The target was a Microcystis protein listed under the name "Similarity", possibly a single domain of it.

Target sequence: MTEPLSAIVLVTLAIQEFVKSGTGDLAKRFTAEAVAKIPVLWGKIRDRLTGKSLKVNEALAKLESGDSTAIETITKNLDVILDEDSLFAEELRILG

Starting minibinder sequence: PTAKERFIQANGMRLLRKMGDDSPNMPSAGAYAAYVQRKLERFAAAAERLKASPEPISEADVKEFDSIIN

Folding the sequences together gives this model.
């Protein structure tokens, strides 16, 4: 669970879990240590994506207003950044 | 999604932001993990009570979630 793709999966699942059932099922699927990483990882991802494009900024705003369908746009853009920005990818790897 | 589901997700995203912002202020990784776990437990309990209630979202519910987050 140290690769940047693992961090994306963790954050995506956590966001989807908030919509579906709150955080109750999250603790059943992940260790306390893994769960504690989610807020930090999301902050890093959000900060890196902010300002990337109008479409990405709209997706971030939608997600924060409770529209989980925006996660697909966020995930696609993060995948591209992880391929292009090795310093950022390494930062997420260290945290995850 | 129902209005309660949207409310819970929006407040969940607020909680994630707050906990992320608080990470540098914690004295250790262990202290941070305990802090996150406590917040998530309180949030989950409040979310379950809100979903179980037949009443619409009230101002008391808004205040409860604000208190958990802040």
């Amino acid at each position: 669970m140290t690769e940047p793709l693992s961090a994306i999966v963790l954050v995506t699942l956590a966001i989807q879990e908030f919509v579906k059932s709150g955080t109750g099922d999250l603790a059943k699927r992940f260790t306390a240590e893994a769960v504690a990483k989610i807020p930090v990882l999301w902050g890093k991802i959000r900060d890196r994506l902010t300002g990337k494009s109008l479409k990405v900024n709209e997706a971030l705003a939608k997600l924060e207003s409770g529209d989980s369908t925006a996660i697909e746009t966020i995930t696609k853009n993060l995948d591209v950044i992880l391929d292009e920005d090795s310093l950022f990818a390494e930062e997420l790897r260290i945290l995850g | 999604p129902t209005a309660k589901e949207r409310f819970i997700q929006a407040n969940g995203m607020r909680l994630l932001r707050k906990m992320g912002d608080d990470s540098p202020n914690m004295p250790s990784a262990g202290a941070y993990a305990a802090y996150v776990q406590r917040k998530l437990e309180r949030f989950a309990a409040a979310a379950e009570r809100l979903k179980a209630s037949p009443e619409p979202i009230s101002e008391a519910d808004v205040k409860e979630f604000d208190s958990i987050i802040n």

All structures and outcomes here were computed rather than measured, so every statement about binding is a prediction drawn from a modeled interface.

## Step 1: L40F

L40F was predicted to bind more weakly than the starting design, which remained the reference. Leu40, in the binder's second helix, had packed against the target's Phe18 and Thr23 and made a backbone hydrogen bond with Thr23. Phenylalanine kept Phe18 but traded Thr23 for the target's Val35 and Ile38, while binder Tyr32 lost its contact with target Val40. The rigid ring may have shifted how the helix lay against the target.

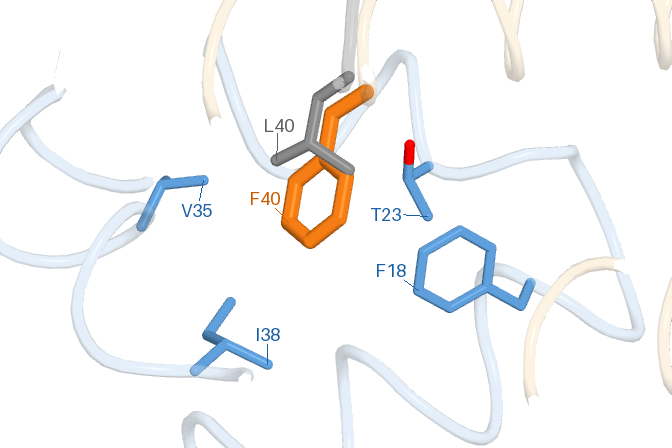
L40F near the target's Phe18, Thr23, Val35 and Ile38, with the old side chain gray, the new one orange and target residues blue. The close-ups each come from a single predicted structure, whose polar contacts are dashed; only those that persist from model to model count as bonds in the text.

## Step 2: R17K

R17K left predicted affinity about level, and the reference stayed. Arg17, in the binder's first helix, formed a salt bridge with target Glu64 and packed against target Arg46 despite their shared positive charge. Lysine lost both interactions but remained near Arg46, and binder Leu16 gained contact with target Trp42. Either the salt bridge contributed little or the new packing made up for it.

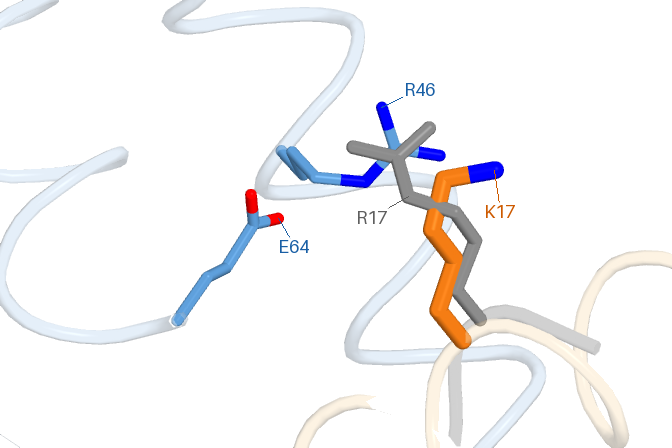
R17K with the target's Arg46 and Glu64.

## Step 3: V36Q

V36Q came out far behind in the prediction. Val36, in the binder's second helix, had rested against the target's Ala36, a small nonpolar surface. The variant could not be placed reliably on the target, so there were no new contacts to read. A longer, polar side chain plausibly fitted poorly in a spot that offered its amide few partners.

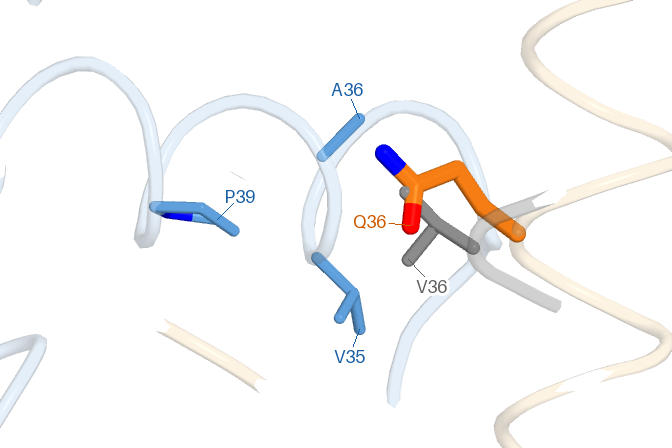
V36Q with the target's Val35, Ala36 and Pro39.

## Step 4: Y32W

The predicted effect of Y32W was negative. Tyr32, in the binder's second helix, had packed on target Val40, whereas tryptophan lay against target Pro39 and hydrogen-bonded to the backbone of target Ala36. Binder Arg6, Gln9 and Leu16 also gained contacts, with the target's Gly66, Ser68 and Trp42, respectively. These gains did not explain the decline, although giving up Val40 may have mattered.

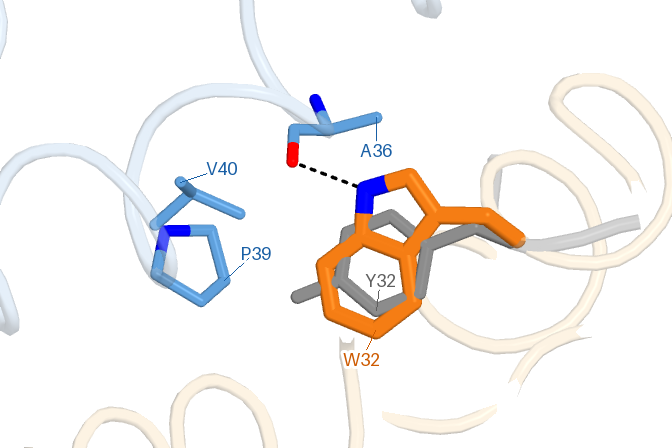
Y32W with the target's Ala36, Pro39 and Val40.

## Step 5: L16V

With L16V, predicted affinity fell. Leu16, in the binder's first helix, packed against the target's Phe18 and Pro39. Valine kept both and added target Trp42, and binder Ala33 picked up target Ala32, so the contacts alone gave no reason for the result. Valine is shorter and branches close to the backbone, which makes it less favorable in a helix and may have loosened the fit.

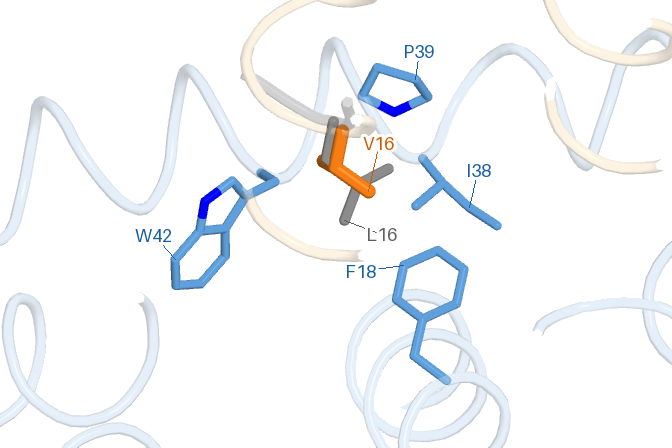
L16V with the target's Phe18, Ile38, Pro39 and Trp42.

## Step 6: R17W

R17W was predicted to bind far more weakly, and the model found no dependable binding arrangement. The binder's arginine had lain between the target's Arg46 and Glu64. Since lysine had lost the salt bridge at no apparent cost, that loss alone was an unlikely cause. More probably, this charged patch accepted a slender, flexible cation but not a broad, rigid indole.

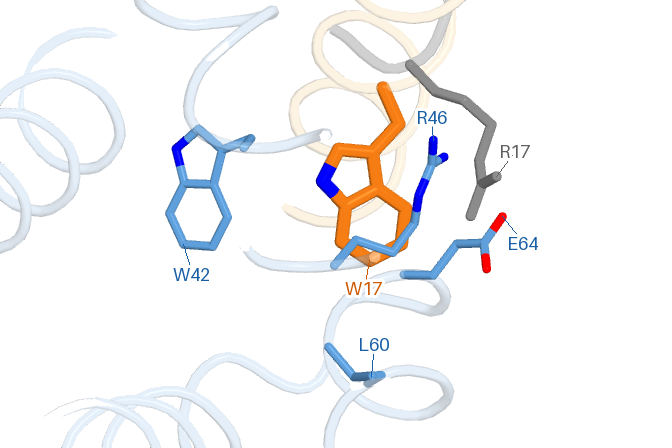
R17W with the target's Trp42, Arg46, Leu60 and Glu64.

## Step 7: L16I+Y32V

L16I+Y32V had a strongly negative predicted effect, with no trustworthy placement of the binder. Isoleucine put a branch near the backbone where Leu16 had met the target's Phe18 and Pro39, and valine removed the ring that had reached target Val40. Either substitution could have disturbed the nonpolar packing, and their effects could not be separated.

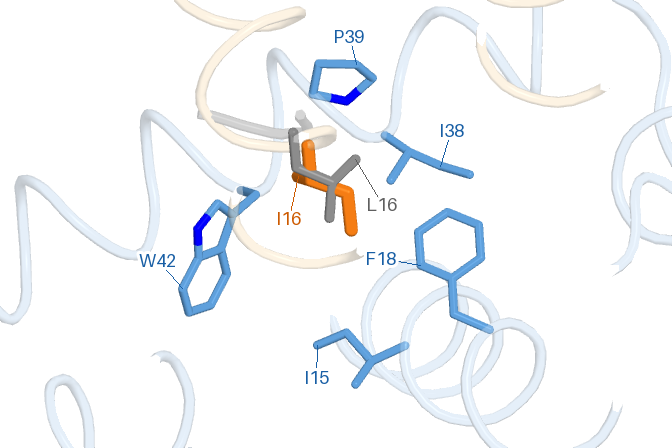
The L16I substitution with the target's Ile15, Phe18, Ile38, Pro39 and Trp42.

## Step 8: Q9Y

Q9Y came out behind the reference in the prediction. Gln9, in the binder's first helix, touched the target's Val19, Gly66 and Ser68. Tyrosine kept these, extended to the target's Ile15, Phe18, Leu63 and Asp67, and hydrogen-bonded to the Leu63 backbone. However, neighboring binder Ala10 lost target Ser65. The ring may have propped the helix away from the surface, showing how a residue can touch more of the target without improving the overall fit.

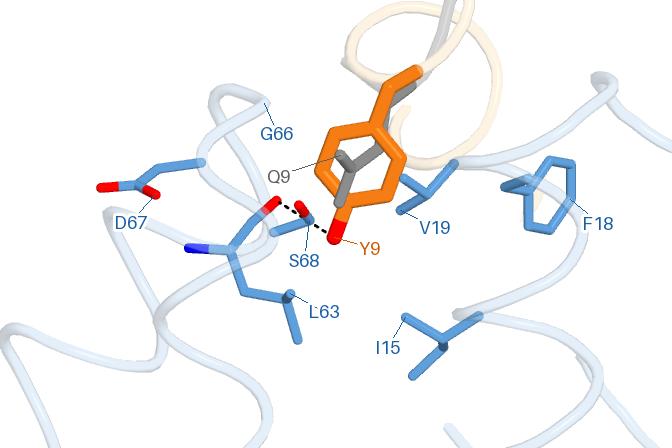
Q9Y with the target's Ile15, Phe18, Val19, Leu63, Gly66, Asp67 and Ser68.

## Step 9: Y32T

Predicted affinity fell sharply with Y32T. Where the binder's tyrosine had packed on target Val40, threonine only grazed target Ala36, and binder Arg17 also stopped packing against target Arg46. The short side chain apparently could not span the gap. Together with the milder decline for tryptophan, this suggested that the position needed a large side chain, with tyrosine's shape suiting it best.

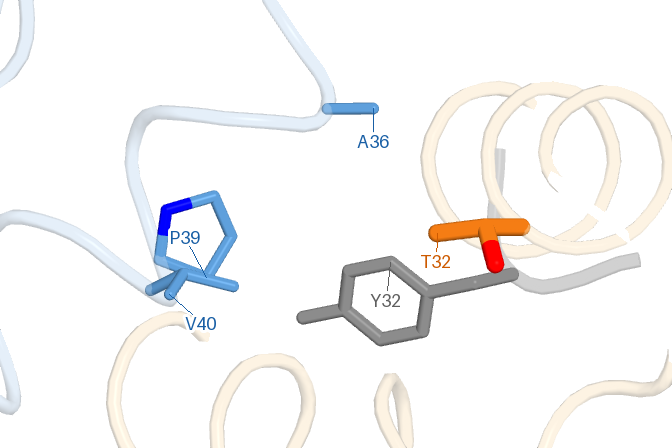
Y32T with the target's Ala36, Pro39 and Val40.

## Step 10: V36L

V36L was predicted to bind much more weakly. The binder's valine had sat against target Ala36, but with leucine the complex could not be modeled with confidence. Leucine is nonpolar, so polarity could not account for both this result and that of glutamine. Both side chains reach farther than valine, which pointed to a shortage of room.

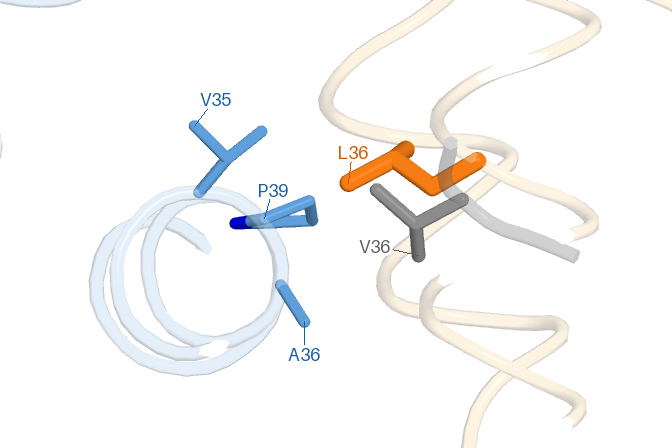
V36L with the target's Val35, Ala36 and Pro39.

## Step 11: P1Q+A44Q

P1Q+A44Q came out ahead in the prediction and became the reference. Pro1, at the binder's N-terminus, had made no lasting contact, whereas Gln1 hydrogen-bonded to the backbone of the target's Gly66 and Ser68 and to the Ser68 side chain. In the second helix, Gln44 kept alanine's packing on target Thr23 and added hydrogen bonds to target Asp25 and the Gly24 backbone.

Elsewhere, binder Arg6 met target Gly66, Gln9 bonded to the target's Leu63 backbone and Leu16 reached target Trp42, while Met13 lost target Ile15. Glutamine can both donate and accept hydrogen bonds, which probably suited the exposed polar groups in and around these target loops. Neither substitution was tried alone, so the gain belonged to the pair.

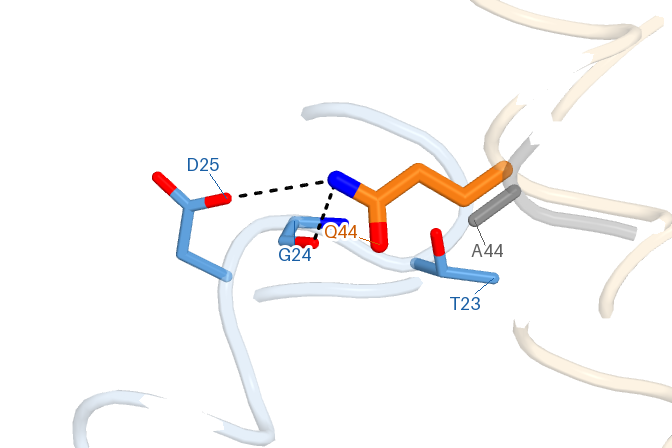
The A44Q substitution with the target's Thr23, Gly24 and Asp25.

## Step 12: R6F+I8R

R6F+I8R fell far behind the new reference in the prediction, and its position on the target was uncertain. In the binder's first helix, Arg6 had packed on target Gly66 and Ile8 had brushed target Gly22. The pair replaced a charged side chain with an aromatic one and a nonpolar side chain with a charged one. Either might have been a poor match for its loop.

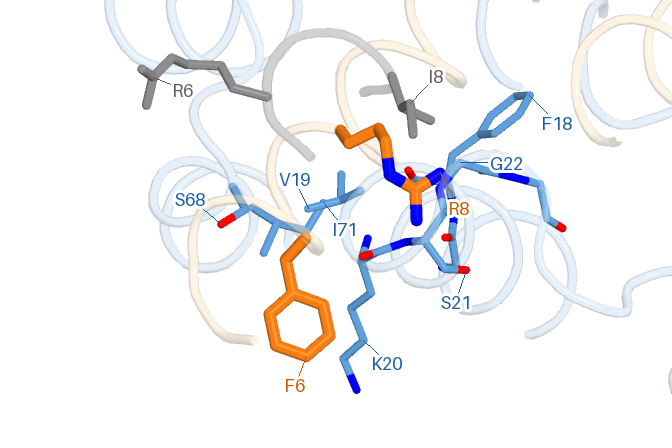
R6F+I8R laid onto the earlier design's pose, with target residues including Phe18, Val19, Gly22 and Ser68.

## Step 13: Q37E

Q37E made no appreciable difference to predicted binding and was not kept. Gln37, in the binder's second helix, only skimmed the target's Ala32 and Val35, and glutamate retained a faint contact with Ala32. The position probably lay too far out on the rim for an added charge to matter.

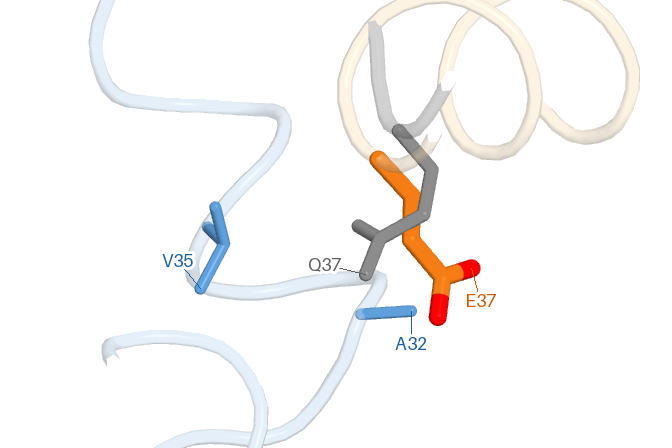
Q37E with the target's Ala32 and Val35.

## Step 14: M26F

The predicted effect of M26F was neutral, so the reference stood. Neither methionine nor phenylalanine in this binder loop made steady contact with the target. Elsewhere, binder Met13 regained target Ile15 and Lys51 bonded to the backbone of target Lys20, while Gln1 lost its bond to the target's Ser68 side chain. These distant shifts brought no net benefit.

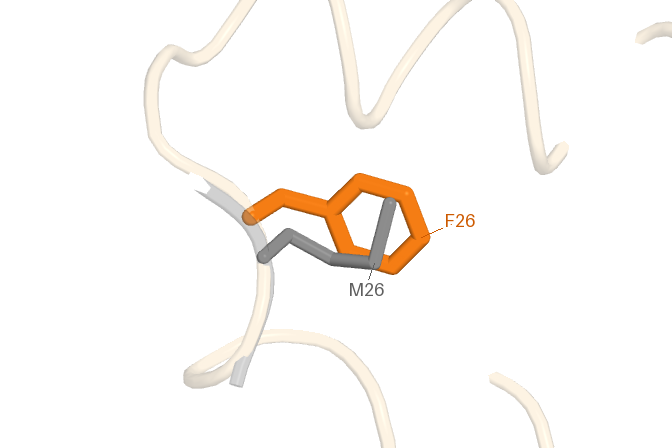
M26F, with no target residue close enough to be drawn.

## Step 15: L40K

L40K sent predicted affinity down steeply. In the current reference, the binder's Leu40 packed on target Phe18. Lysine kept that contact and reached the target's Leu26 and Val35, placing a charge among nonpolar side chains, where shedding water is costly. Binder Gln1 also lost its hydrogen bonds to target Ser68, and Arg6 lost target Gly66. With phenylalanine also disfavored, the site seemed to prefer a medium-sized aliphatic residue.

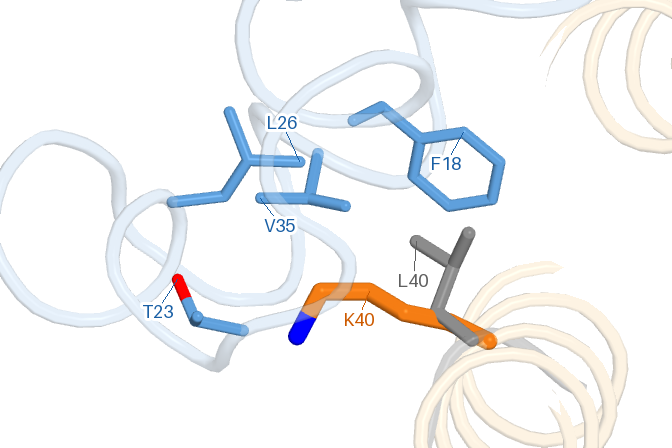
L40K with the target's Phe18, Thr23, Leu26 and Val35.

## Step 16: V36A

V36A was predicted to bind more weakly. The binder's valine now packed on the target's Ala36 and Pro39, and alanine kept only the Ala36 contact. Shrinking the side chain cost less than lengthening it to glutamine or leucine had. Valine appeared to fill a shallow space that alanine left partly empty and longer residues overfilled.

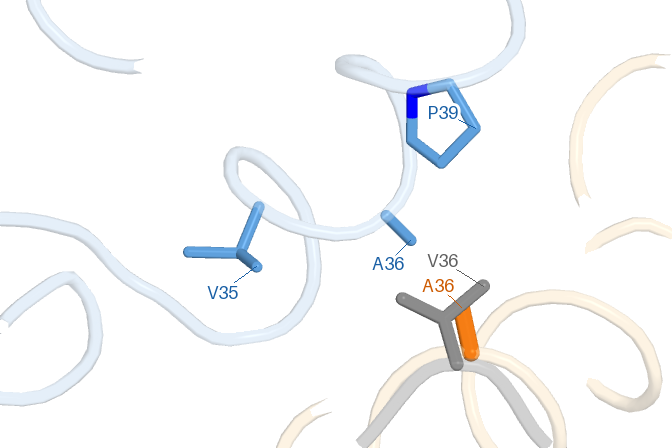
V36A with the target's Val35, Ala36 and Pro39.

## Step 17: R6H

R6H lowered predicted affinity. The binder's arginine had packed on target Gly66, but the shorter histidine made only glancing contact with the target's Ser65 and Gly66. Binder Gln1 also lost its hydrogen bonds to target Gly66 and Ser68. Arginine's reach may have helped hold the binder's N-terminal end against this loop.

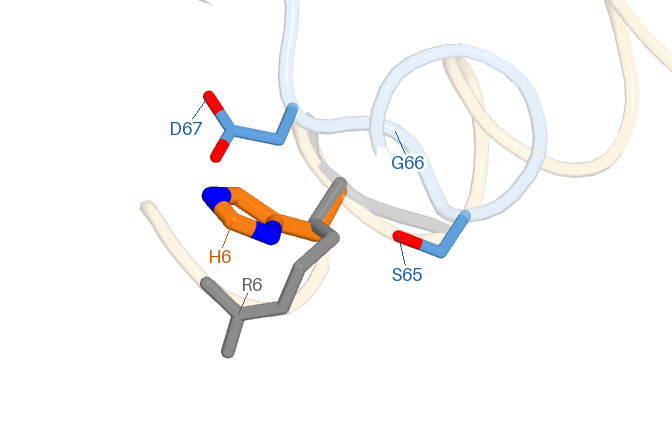
R6H with the target's Ser65, Gly66 and Asp67.

## Step 18: Q9G

Q9G was predicted to bind more tightly and became the reference. The binder's Gln9 had packed on the target's Val19, Gly66 and Ser68 and bonded to the backbone of Leu63 and Ser68. Glycine gave this up, only lightly touching the target's Phe18, Val19 and Gly66, and binder Val36 lost target Pro39.

In exchange, binder Arg6 packed against target Asp67 and formed a salt bridge with it, and Gln1 gained a hydrogen bond to the target's Val19 backbone. Glycine usually destabilizes helices, but removing the side chain may have let the neighbors settle closer. That reading also fitted the decline with bulky tyrosine.

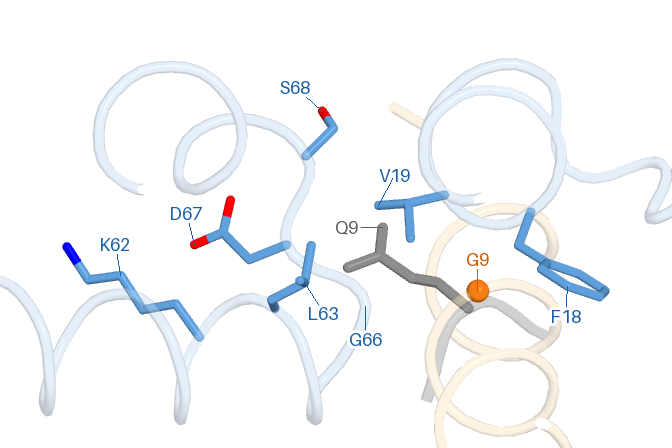
Q9G with the target's Phe18, Val19, Leu63, Gly66, Asp67 and Ser68.

## Step 19: M26F

M26F, now added to the Gly9 reference, again left predicted binding essentially unchanged and was not kept. As before, neither side chain in this binder loop held a contact with the target, consistent with a position outside the interface.

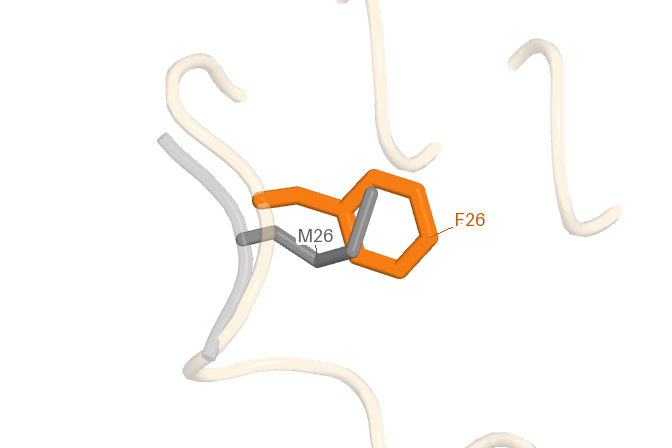
M26F, shown without target residues because none lay close enough.

## The design and its target

The best design was the reference from step 18, carrying P1Q+Q9G+A44Q. It came out far ahead of the starting design in the prediction, with a confidently modeled interface.

Final sequence: QTAKERFIGANGMRLLRKMGDDSPNMPSAGAYAAYVQRKLERFQAAAERLKASPEPISEADVKEFDSIIN

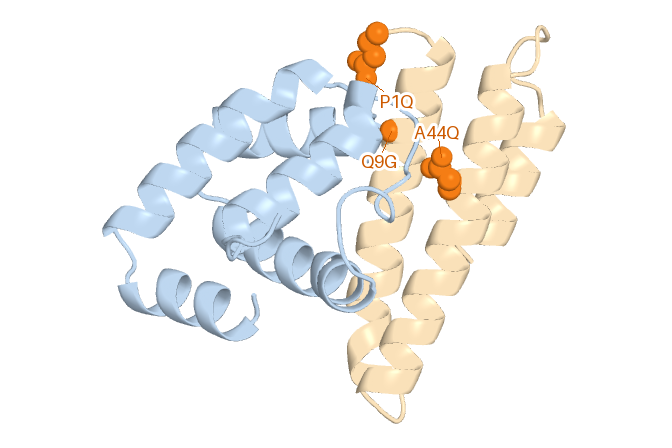
The whole final complex, with the target pale blue, the binder pale orange and the side chains that differ from the start as orange spheres.

The predictions favored a closely fitted nonpolar center. Binder Leu16 lay on the target's Phe18, Pro39 and Trp42, Leu40 on Phe18, Val36 on Val35 and Ala36, and Tyr32 on Ala36 and Val40. Every replacement tried at these positions lowered predicted affinity. Binder Met13, against the target's Ile15, Val19, Trp42, Leu63 and Glu64, and Phe43, against Phe18 and Gly24, also contributed contacts but were never varied.

Around that center, the predictions favored long polar side chains: the binder's glutamines at positions 1 and 44, tested only together, for hydrogen bonds to the target's loop regions, and Arg6 for target Asp67. Position 17 accepted either arginine or lysine near the target's Arg46 and Glu64, while position 9 did best with no side chain. The substitutions tried at positions 26 and 37 mattered little.

The predictions argued against bulk at binder positions 9 and 17, anything longer or smaller than valine at 36, a short side chain at 32, valine at 16, histidine at 6, and a charge or aromatic ring at 40. Throughout, they favored side chains that fitted the available space over those that simply touched more of the target.